Student: The target is a DNA/RNA non-specific endonuclease from Microbacteriaceae: MPREQLDQLPIVRDGSHFDANGDLTPNTWYQTGEHEYIYHTDANGHIDRFIADDVQLKTHDGRLPHDGNTPGKLPGDHAGHLIADGLGGSPFRDNLVSMLSTHNLSSFRKLEIAWERALLSDPPGRVSVEARIINDPTGRPQRFEIRSVINGRRVDLDLNQ

The starting design is a minibinder of 63 residues: SAEEELFRRVAFQFVEAADRKGLKAEIKRMGFSAAQRKEIIAIFAQMFNEYLRDEKRRRRRRR

This is the structural model for those sequences.
């Protein structure tokens, strides 16, 4: 999405993208996490997009514990970060989805490593990512379409689950 | 307002441990309305992200 269009979105920035039960508000653009990455929820309140225009390394020490409860989680699923803890992703349900363990530990992780390597270069590289997520009726992602740019070169990942 | 100050104090207790689950249980136990709980959860989210950003500065402030 072009930057000018992003600037005109009605983005929730004050944490009110959570309801009284801690579930996500439907049809909502919001920012969360250390670096205020942008997300969107579908009509059922499940994450269907995220946008990190300028991916950055985390600035806090250690790994944050994260919520293990995600929509539509099946036995053996992980509560997987859409944006990794090492990149400043929130440990709460505004950045977590139910993810096959193999996707979380391998496919997503490999792409994240490529981003991290670019960001750790001297001089630091540039990384951007946009993603679409197609959810089943329970809120479990059926498909991830990840589109990243690393130093001007496109690096994509499509996953089905 | 005094109400907002109370909400911030309640939320703050759970920030360092990243304990949103504990916060949700506590505000329900304390009898806050749904509207109040929504506000406290939002305050927690804001405070948590600020806490994370400030952590690096605290680490770098060695003698």
């Amino acid at each position: 999405m072009p930057r000018e269009q992003l600037d005109q979105l009605p983005i929730v920035r004050d944490g009110s993208h959570f309801d009284a039960n801690g579930d996500l508000t439907p049809n909502t653009w919001y920012q969360t996490g250390e670096h205020e990455y942008i997300y969107h929820t579908d009509a059922n309140g499940h994450i269907d997009r995220f946008i990190a225009d300028d991916v950055q390394l985390k600035t806090h020490d250690g790994r944050l514990p994260h919520d293990g409860n995600t929509p539509g989680k099946l036995p053996g699923d992980h509560a997987g970060h859409l944006i990794a803890d090492g990149l400043g992703g929130s440990p709460f349900r505004d950045n977590l989805v139910s993810m096959l363990s193999t996707h979380n530990l391998s496919s997503f992780r490999k792409l994240e490593i490529a981003w991290e390597r670019a960001l750790l270069s001297d001089p630091p590289g540039r990384v951007s990512v946009e993603a679409r997520i197609i959810n089943d009726p329970t809120g479990r992602p059926q498909r991830f379409e990840i589109r990243s740019v690393i130093n001007g070169r496109r690096v994509d990942l499509d996953l089905n689950q | 307002s005094a109400e907002e100050e109370l909400f911030r104090r309640v939320a703050f207790q759970f920030v360092e441990a990243a304990d949103r689950k504990g916060l949700k249980a506590e505000i329900k136990r304390m009898g806050f309305s749904a509207a109040q709980r929504k506000e406290i959860i939002a305050i927690f989210a804001q405070m948590f992200n600020e806490y994370l950003r400030d952590e690096k500065r605290r680490r770098r402030r060695r003698r």

Where do they meet?

Tutor: The binder's second and third helices lie against target loops. These offer nonpolar residues, including Phe18, Ala20, Leu64, Pro91 and Phe92, among charged ones such as Asp14, Asp61, Asp67 and Arg93. All structures and outcomes here are computed, not measured, so real binding may differ.

Student: The first step is I41M. Binder Ile41, in the third helix, rests against the target's Phe18 and Ala20. What happens?

Tutor: Predicted affinity falls, and the binder can no longer be placed reliably, so there are no new contacts to interpret. Methionine is also nonpolar, but longer and more flexible, which suggests that shape matters here. The starting sequence remains the working design.

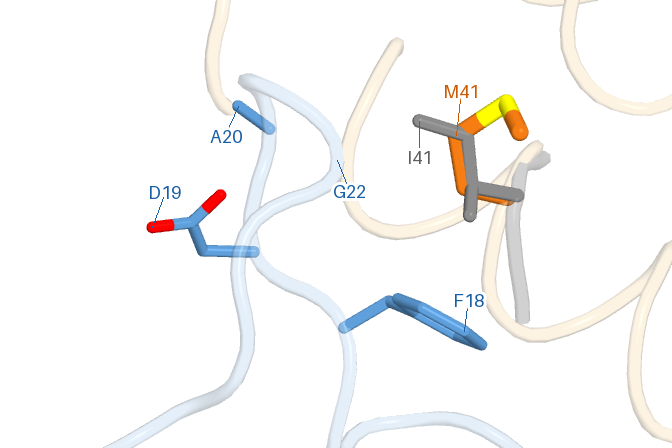
I41M beside target Phe18, Asp19, Ala20 and Gly22, with the old side chain gray, the new one orange and target residues blue. In every panel, a dashed line is a polar contact in that particular model; only those that persist from model to model count as bonds in the text.

Student: What about K24A? Lys24, in the binder's second helix, hydrogen-bonds to the backbone of target Asn21 and touches Gly22.

Tutor: Predicted affinity rises, and K24A enters the working design. Alanine only grazes Asn21. Elsewhere, binder Arg20 gains a salt bridge with target Asp67, and binder Arg37 a hydrogen bond to the backbone of target Ala20, while binder Asn49 leaves target Gly33. Removing the long lysine may let the helices settle more favorably.

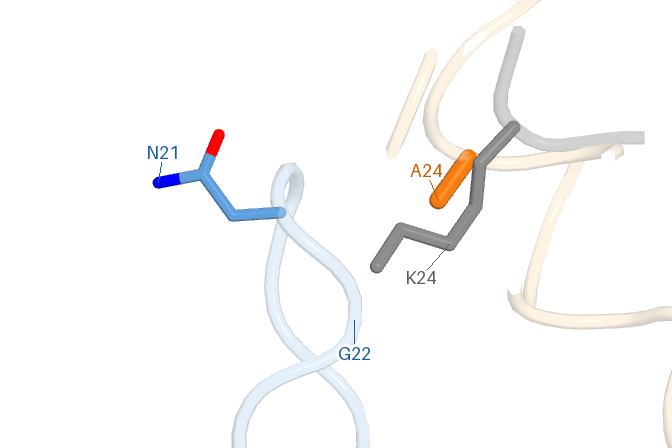
K24A with target Asn21 and Gly22.

Student: Next is F48Y. Binder Phe48, in the third helix, nestles against the target's Leu64, Pro91 and Phe92.

Tutor: That brings a steep fall in predicted affinity, and no dependable model of the complex emerges. Tyrosine adds just a hydroxyl, but a polar group is probably costly to accommodate among these nonpolar neighbors. Phe48 stays.

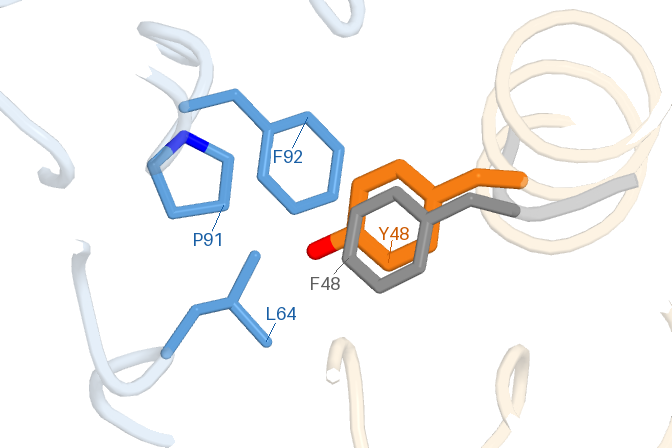
F48Y with target Leu64, Pro91 and Phe92.

Student: And A45H? Binder Ala45, on the same helix, only brushes target Gly15.

Tutor: Predicted affinity falls, so alanine is kept. Histidine reaches the target's Phe18 and Phe92, but extra contact need not mean a better fit. Its bulky, polar ring may crowd a space that suits a methyl group.

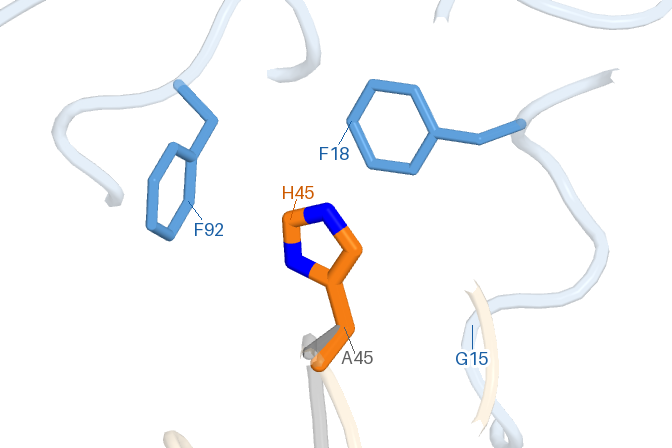
A45H with target Gly15, Phe18 and Phe92.

Student: Next door is Q46R. Binder Gln46 touches target Asp14 and hydrogen-bonds to its backbone. How does arginine fare?

Tutor: Predicted affinity falls, and the replacement is dropped. Arginine makes the same contacts as glutamine. Farther off, binder Ala24 and Asn49 gain contact with target Asn21 and Gly33, respectively, but binder Ala18 loses target Phe92, and binder Arg20 loses both target Phe18 and its hydrogen bond to Gly22. In this setting, arginine seems to disturb other contacts without adding anything locally.

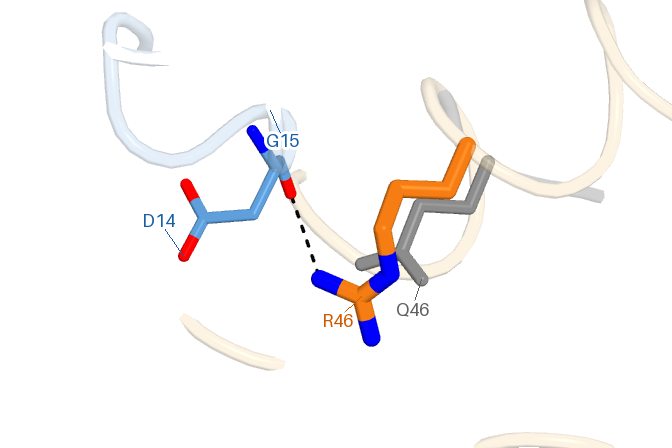
Q46R with target Asp14 and Gly15.

Student: What does I41V do, where the binder's isoleucine meets target Phe18 and Ala20?

Tutor: Predicted affinity falls sharply, and the binder's placement again becomes uncertain. Valine keeps the branching but is one carbon shorter. Since methionine also fares poorly, the spot likely needs both the reach and the shape of isoleucine, which is retained.

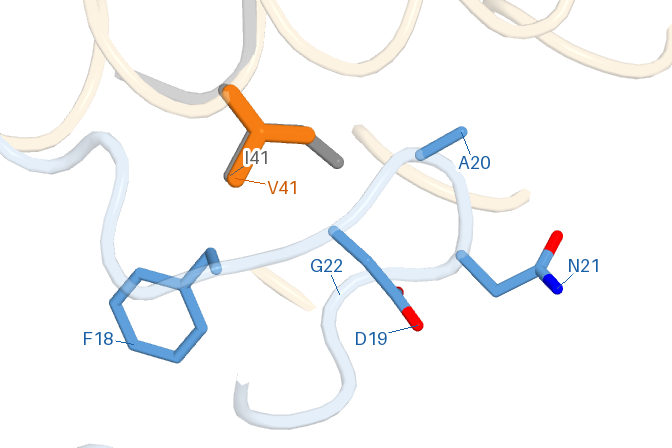
I41V with target Phe18, Asp19, Ala20, Asn21 and Gly22.

Student: Now L52M. Leu52, farther along the binder's third helix, lies against target His60 and Leu64.

Tutor: There is a fall in predicted affinity, so leucine stays. Methionine touches the same residues, and the contacts leave the difference unexplained. A more flexible chain may simply cost more to hold still.

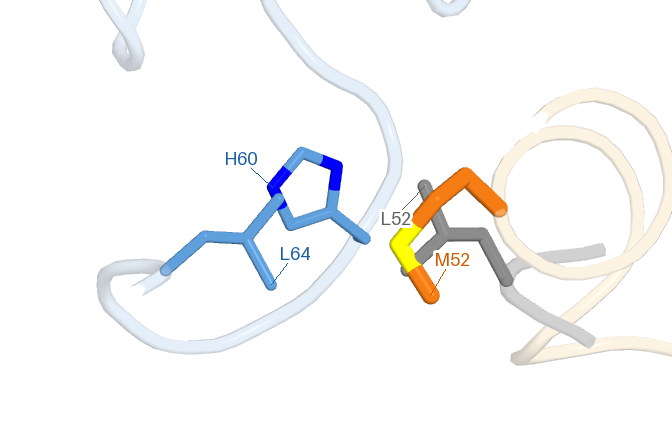
L52M with target His60 and Leu64.

Student: Then comes R20M, in the second helix. Binder Arg20 touches target Phe18, Gly22 and Phe92, hydrogen-bonds to the Gly22 backbone and forms a salt bridge with Asp67. It also lies near target Arg93.

Tutor: Predicted affinity rises substantially, and R20M joins K24A in the working design. Methionine keeps only the contacts with Phe18 and Phe92. It probably suits those rings while removing a positive charge near Arg93, outweighing the lost polar bonds.

The rest of the interface shifts too. Binder Val15 meets target Phe92, and binder Ala18 meets target His66 and Asp67. Binder Phe44 loses target Phe92, and binder Gln46 loses its hydrogen bond to target Asp14.

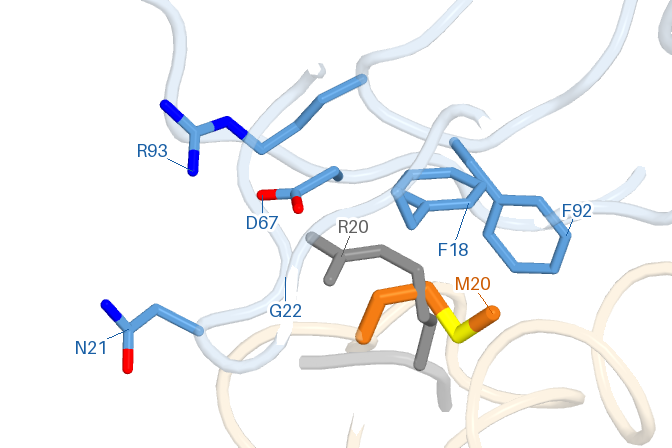
R20M with target Phe18, Asn21, Gly22, Asp67, Phe92 and Arg93.

Student: How about R37L? Arg37, in the binder's third helix, touches target Ala20 and hydrogen-bonds to its backbone.

Tutor: The fall in predicted affinity is large. Leucine still touches Ala20, but its side chain cannot donate a hydrogen bond. That bond, and perhaps the charge, appears to matter at this position, so Arg37 remains.

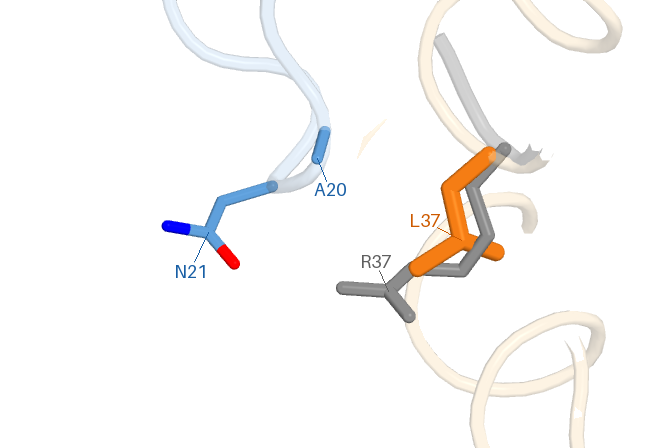
R37L with target Ala20 and Asn21.

Student: And K56R? Lys56, late in the binder's third helix, now makes only glancing contact with target Thr59.

Tutor: Predicted affinity is essentially unchanged. Arginine leans more fully on Thr59 but gains no salt bridge or hydrogen bond, so either long, positive side chain seems to serve. The working design keeps lysine.

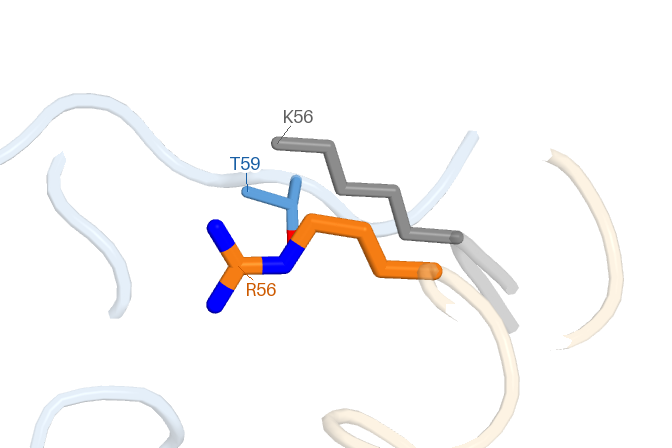
K56R with target Thr59.

Student: Q46R comes up again, now with Met20 in the binder. Gln46 touches target Asp14 without hydrogen-bonding to it.

Tutor: This time predicted affinity rises, and Q46R is carried forward. Arginine restores the hydrogen bond to the Asp14 backbone. Binder Phe44 regains target Phe92, binder Lys21 meets target Asp67, and binder Ala18 trades target His66 and Asp67 for Pro65, while binder Val15 leaves Phe92.

Earlier, arginine merely duplicated a bond that glutamine already made. After R20M it supplies a missing one, which may explain the reversal.

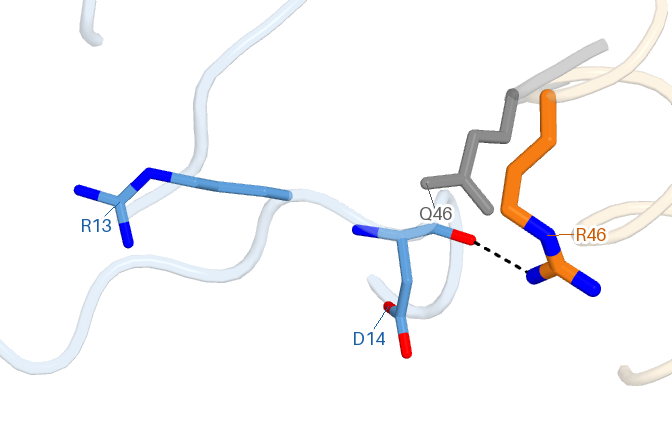
Q46R with target Arg13 and Asp14.

Student: What about A45H on this working design? Binder Ala45 now sits against target Phe18.

Tutor: Predicted affinity falls again. Histidine touches target Gly15 and His17 and hydrogen-bonds to Thr32, but neighboring binder Arg46 loses its hold on target Asp14. In both settings the ring finds new partners without benefit, which suggests it is too bulky. Ala45 stays.

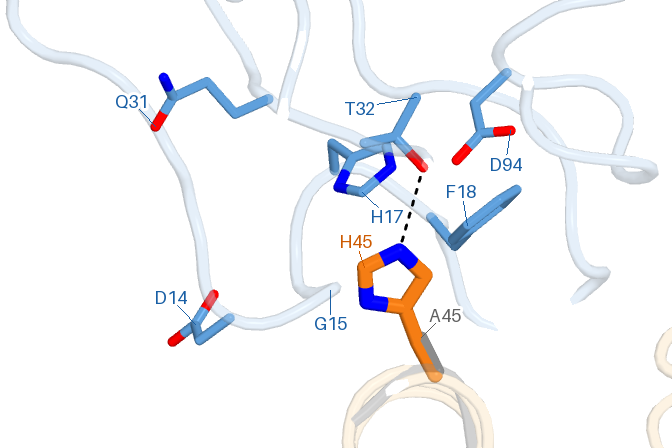
A45H with target Asp14, Gly15, His17, Phe18, Gln31, Thr32 and Asp94.

Student: And F48Y here, with binder Phe48 still against target Leu64, Pro91 and Phe92?

Tutor: Predicted affinity falls, so phenylalanine is retained. Tyrosine keeps those same partners, but binder Ala18 loses target Pro65 and binder Lys21 loses target Asp67. The hydroxyl again looks ill suited to this nonpolar patch, and making room for it may nudge the binder.

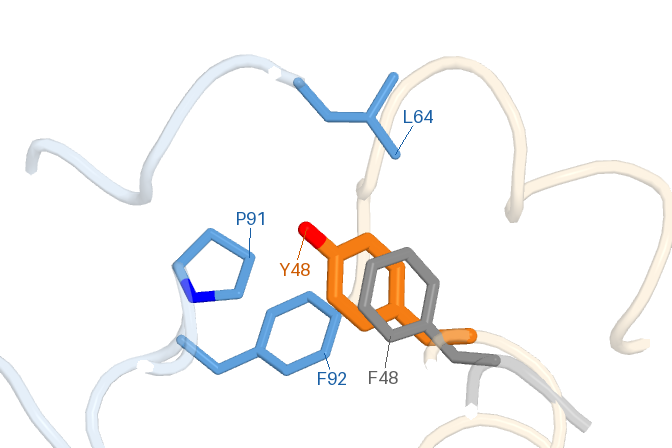
F48Y with target Leu64, Pro91 and Phe92.

Student: Next is F12M, in the binder's first helix. Phe12 has no consistent contact with the target.

Tutor: Predicted affinity holds about level. Methionine makes no lasting contact either, as one might expect for an exchange of nonpolar residues away from the interface. The replacement is not adopted.

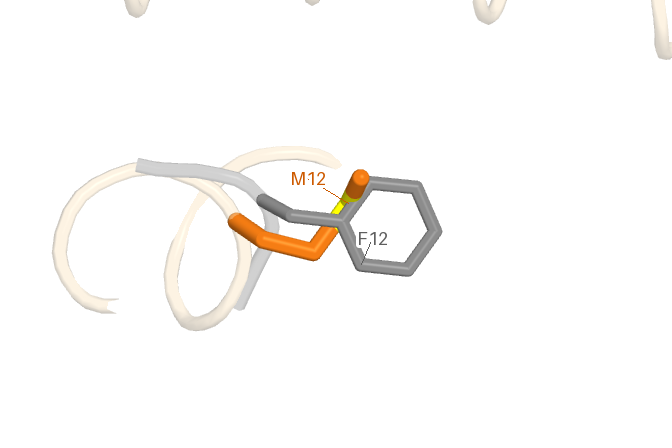
F12M, with no target residue close enough to be drawn.

Student: What happens with R59A? Arg59, near the binder's C-terminus, touches target Asp61 and forms a salt bridge with it.

Tutor: Predicted affinity hardly moves. Alanine loses the bridge and only skims Asp61. An ion pair at the rim of an interface competes with water, which may be why this one contributes little. The working design keeps arginine.

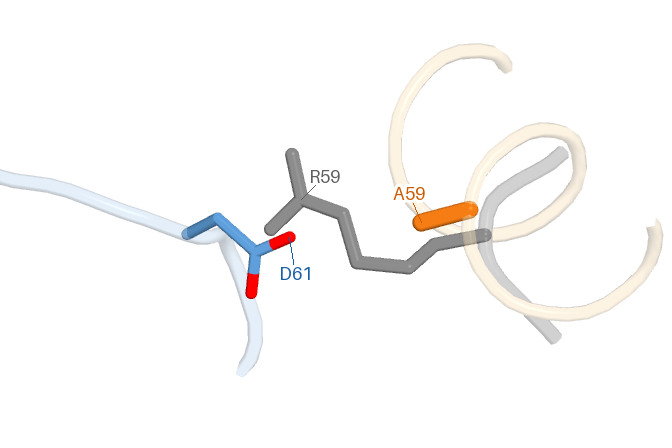
R59A with target Asp61.

Student: And A18S? Ala18, in the loop before the binder's second helix, touches target Pro65 and Phe92.

Tutor: There is no clear change in predicted affinity. Serine keeps Pro65 and loses Phe92, suggesting that this small contact with the ring is dispensable. Alanine remains.

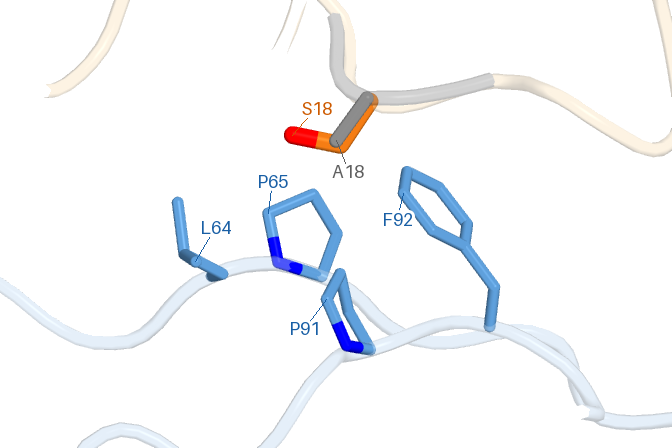
A18S with target Leu64, Pro65, Pro91 and Phe92.

Student: Which design comes out best overall?

Tutor: The one carrying K24A, R20M and Q46R. Its predicted affinity is far above that of the start, and its interface is modelled with confidence.

Its sequence is: SAEEELFRRVAFQFVEAADMKGLAAEIKRMGFSAAQRKEIIAIFARMFNEYLRDEKRRRRRRR

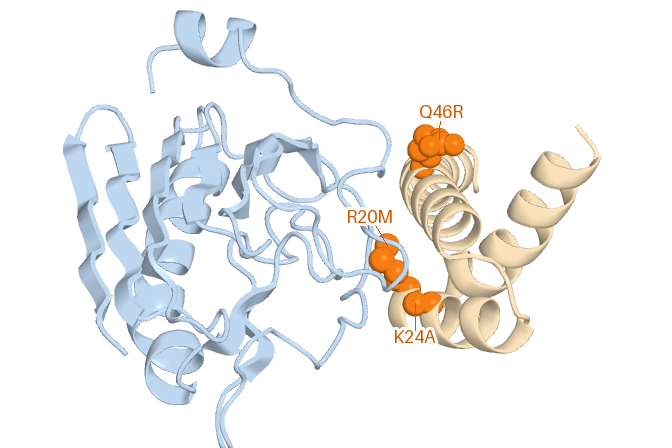
The whole final complex, with the target pale blue, the binder pale orange and side chains that differ from the start as orange spheres.

Student: So what does this target want from a binder?

Tutor: The predictions favor a closely fitted nonpolar center: binder Ile41 against target Phe18 and Ala20, binder Phe48 against target Leu64, Pro91 and Phe92, and binder Leu52 against target His60 and Leu64. At binder position 20, they prefer uncharged methionine against target Phe18 and Phe92. Small alanines do well at binder positions 24 and 45.

Around that center, they favor hydrogen bonds to the target's backbone: binder Arg37 to Ala20 and, once Met20 is present, binder Arg46 to Asp14. Binder Lys38 also bonds to the backbone at target Ser16 and Phe18, though no replacement tests it. Binder positions 12, 18, 56 and 59 tolerate the replacements tried.

They argue against reshaping the binder's Ile41 or Leu52, adding a hydroxyl at 48 or bulk at 45, removing the hydrogen-bond donor at 37, and placing a positive charge near target Arg93.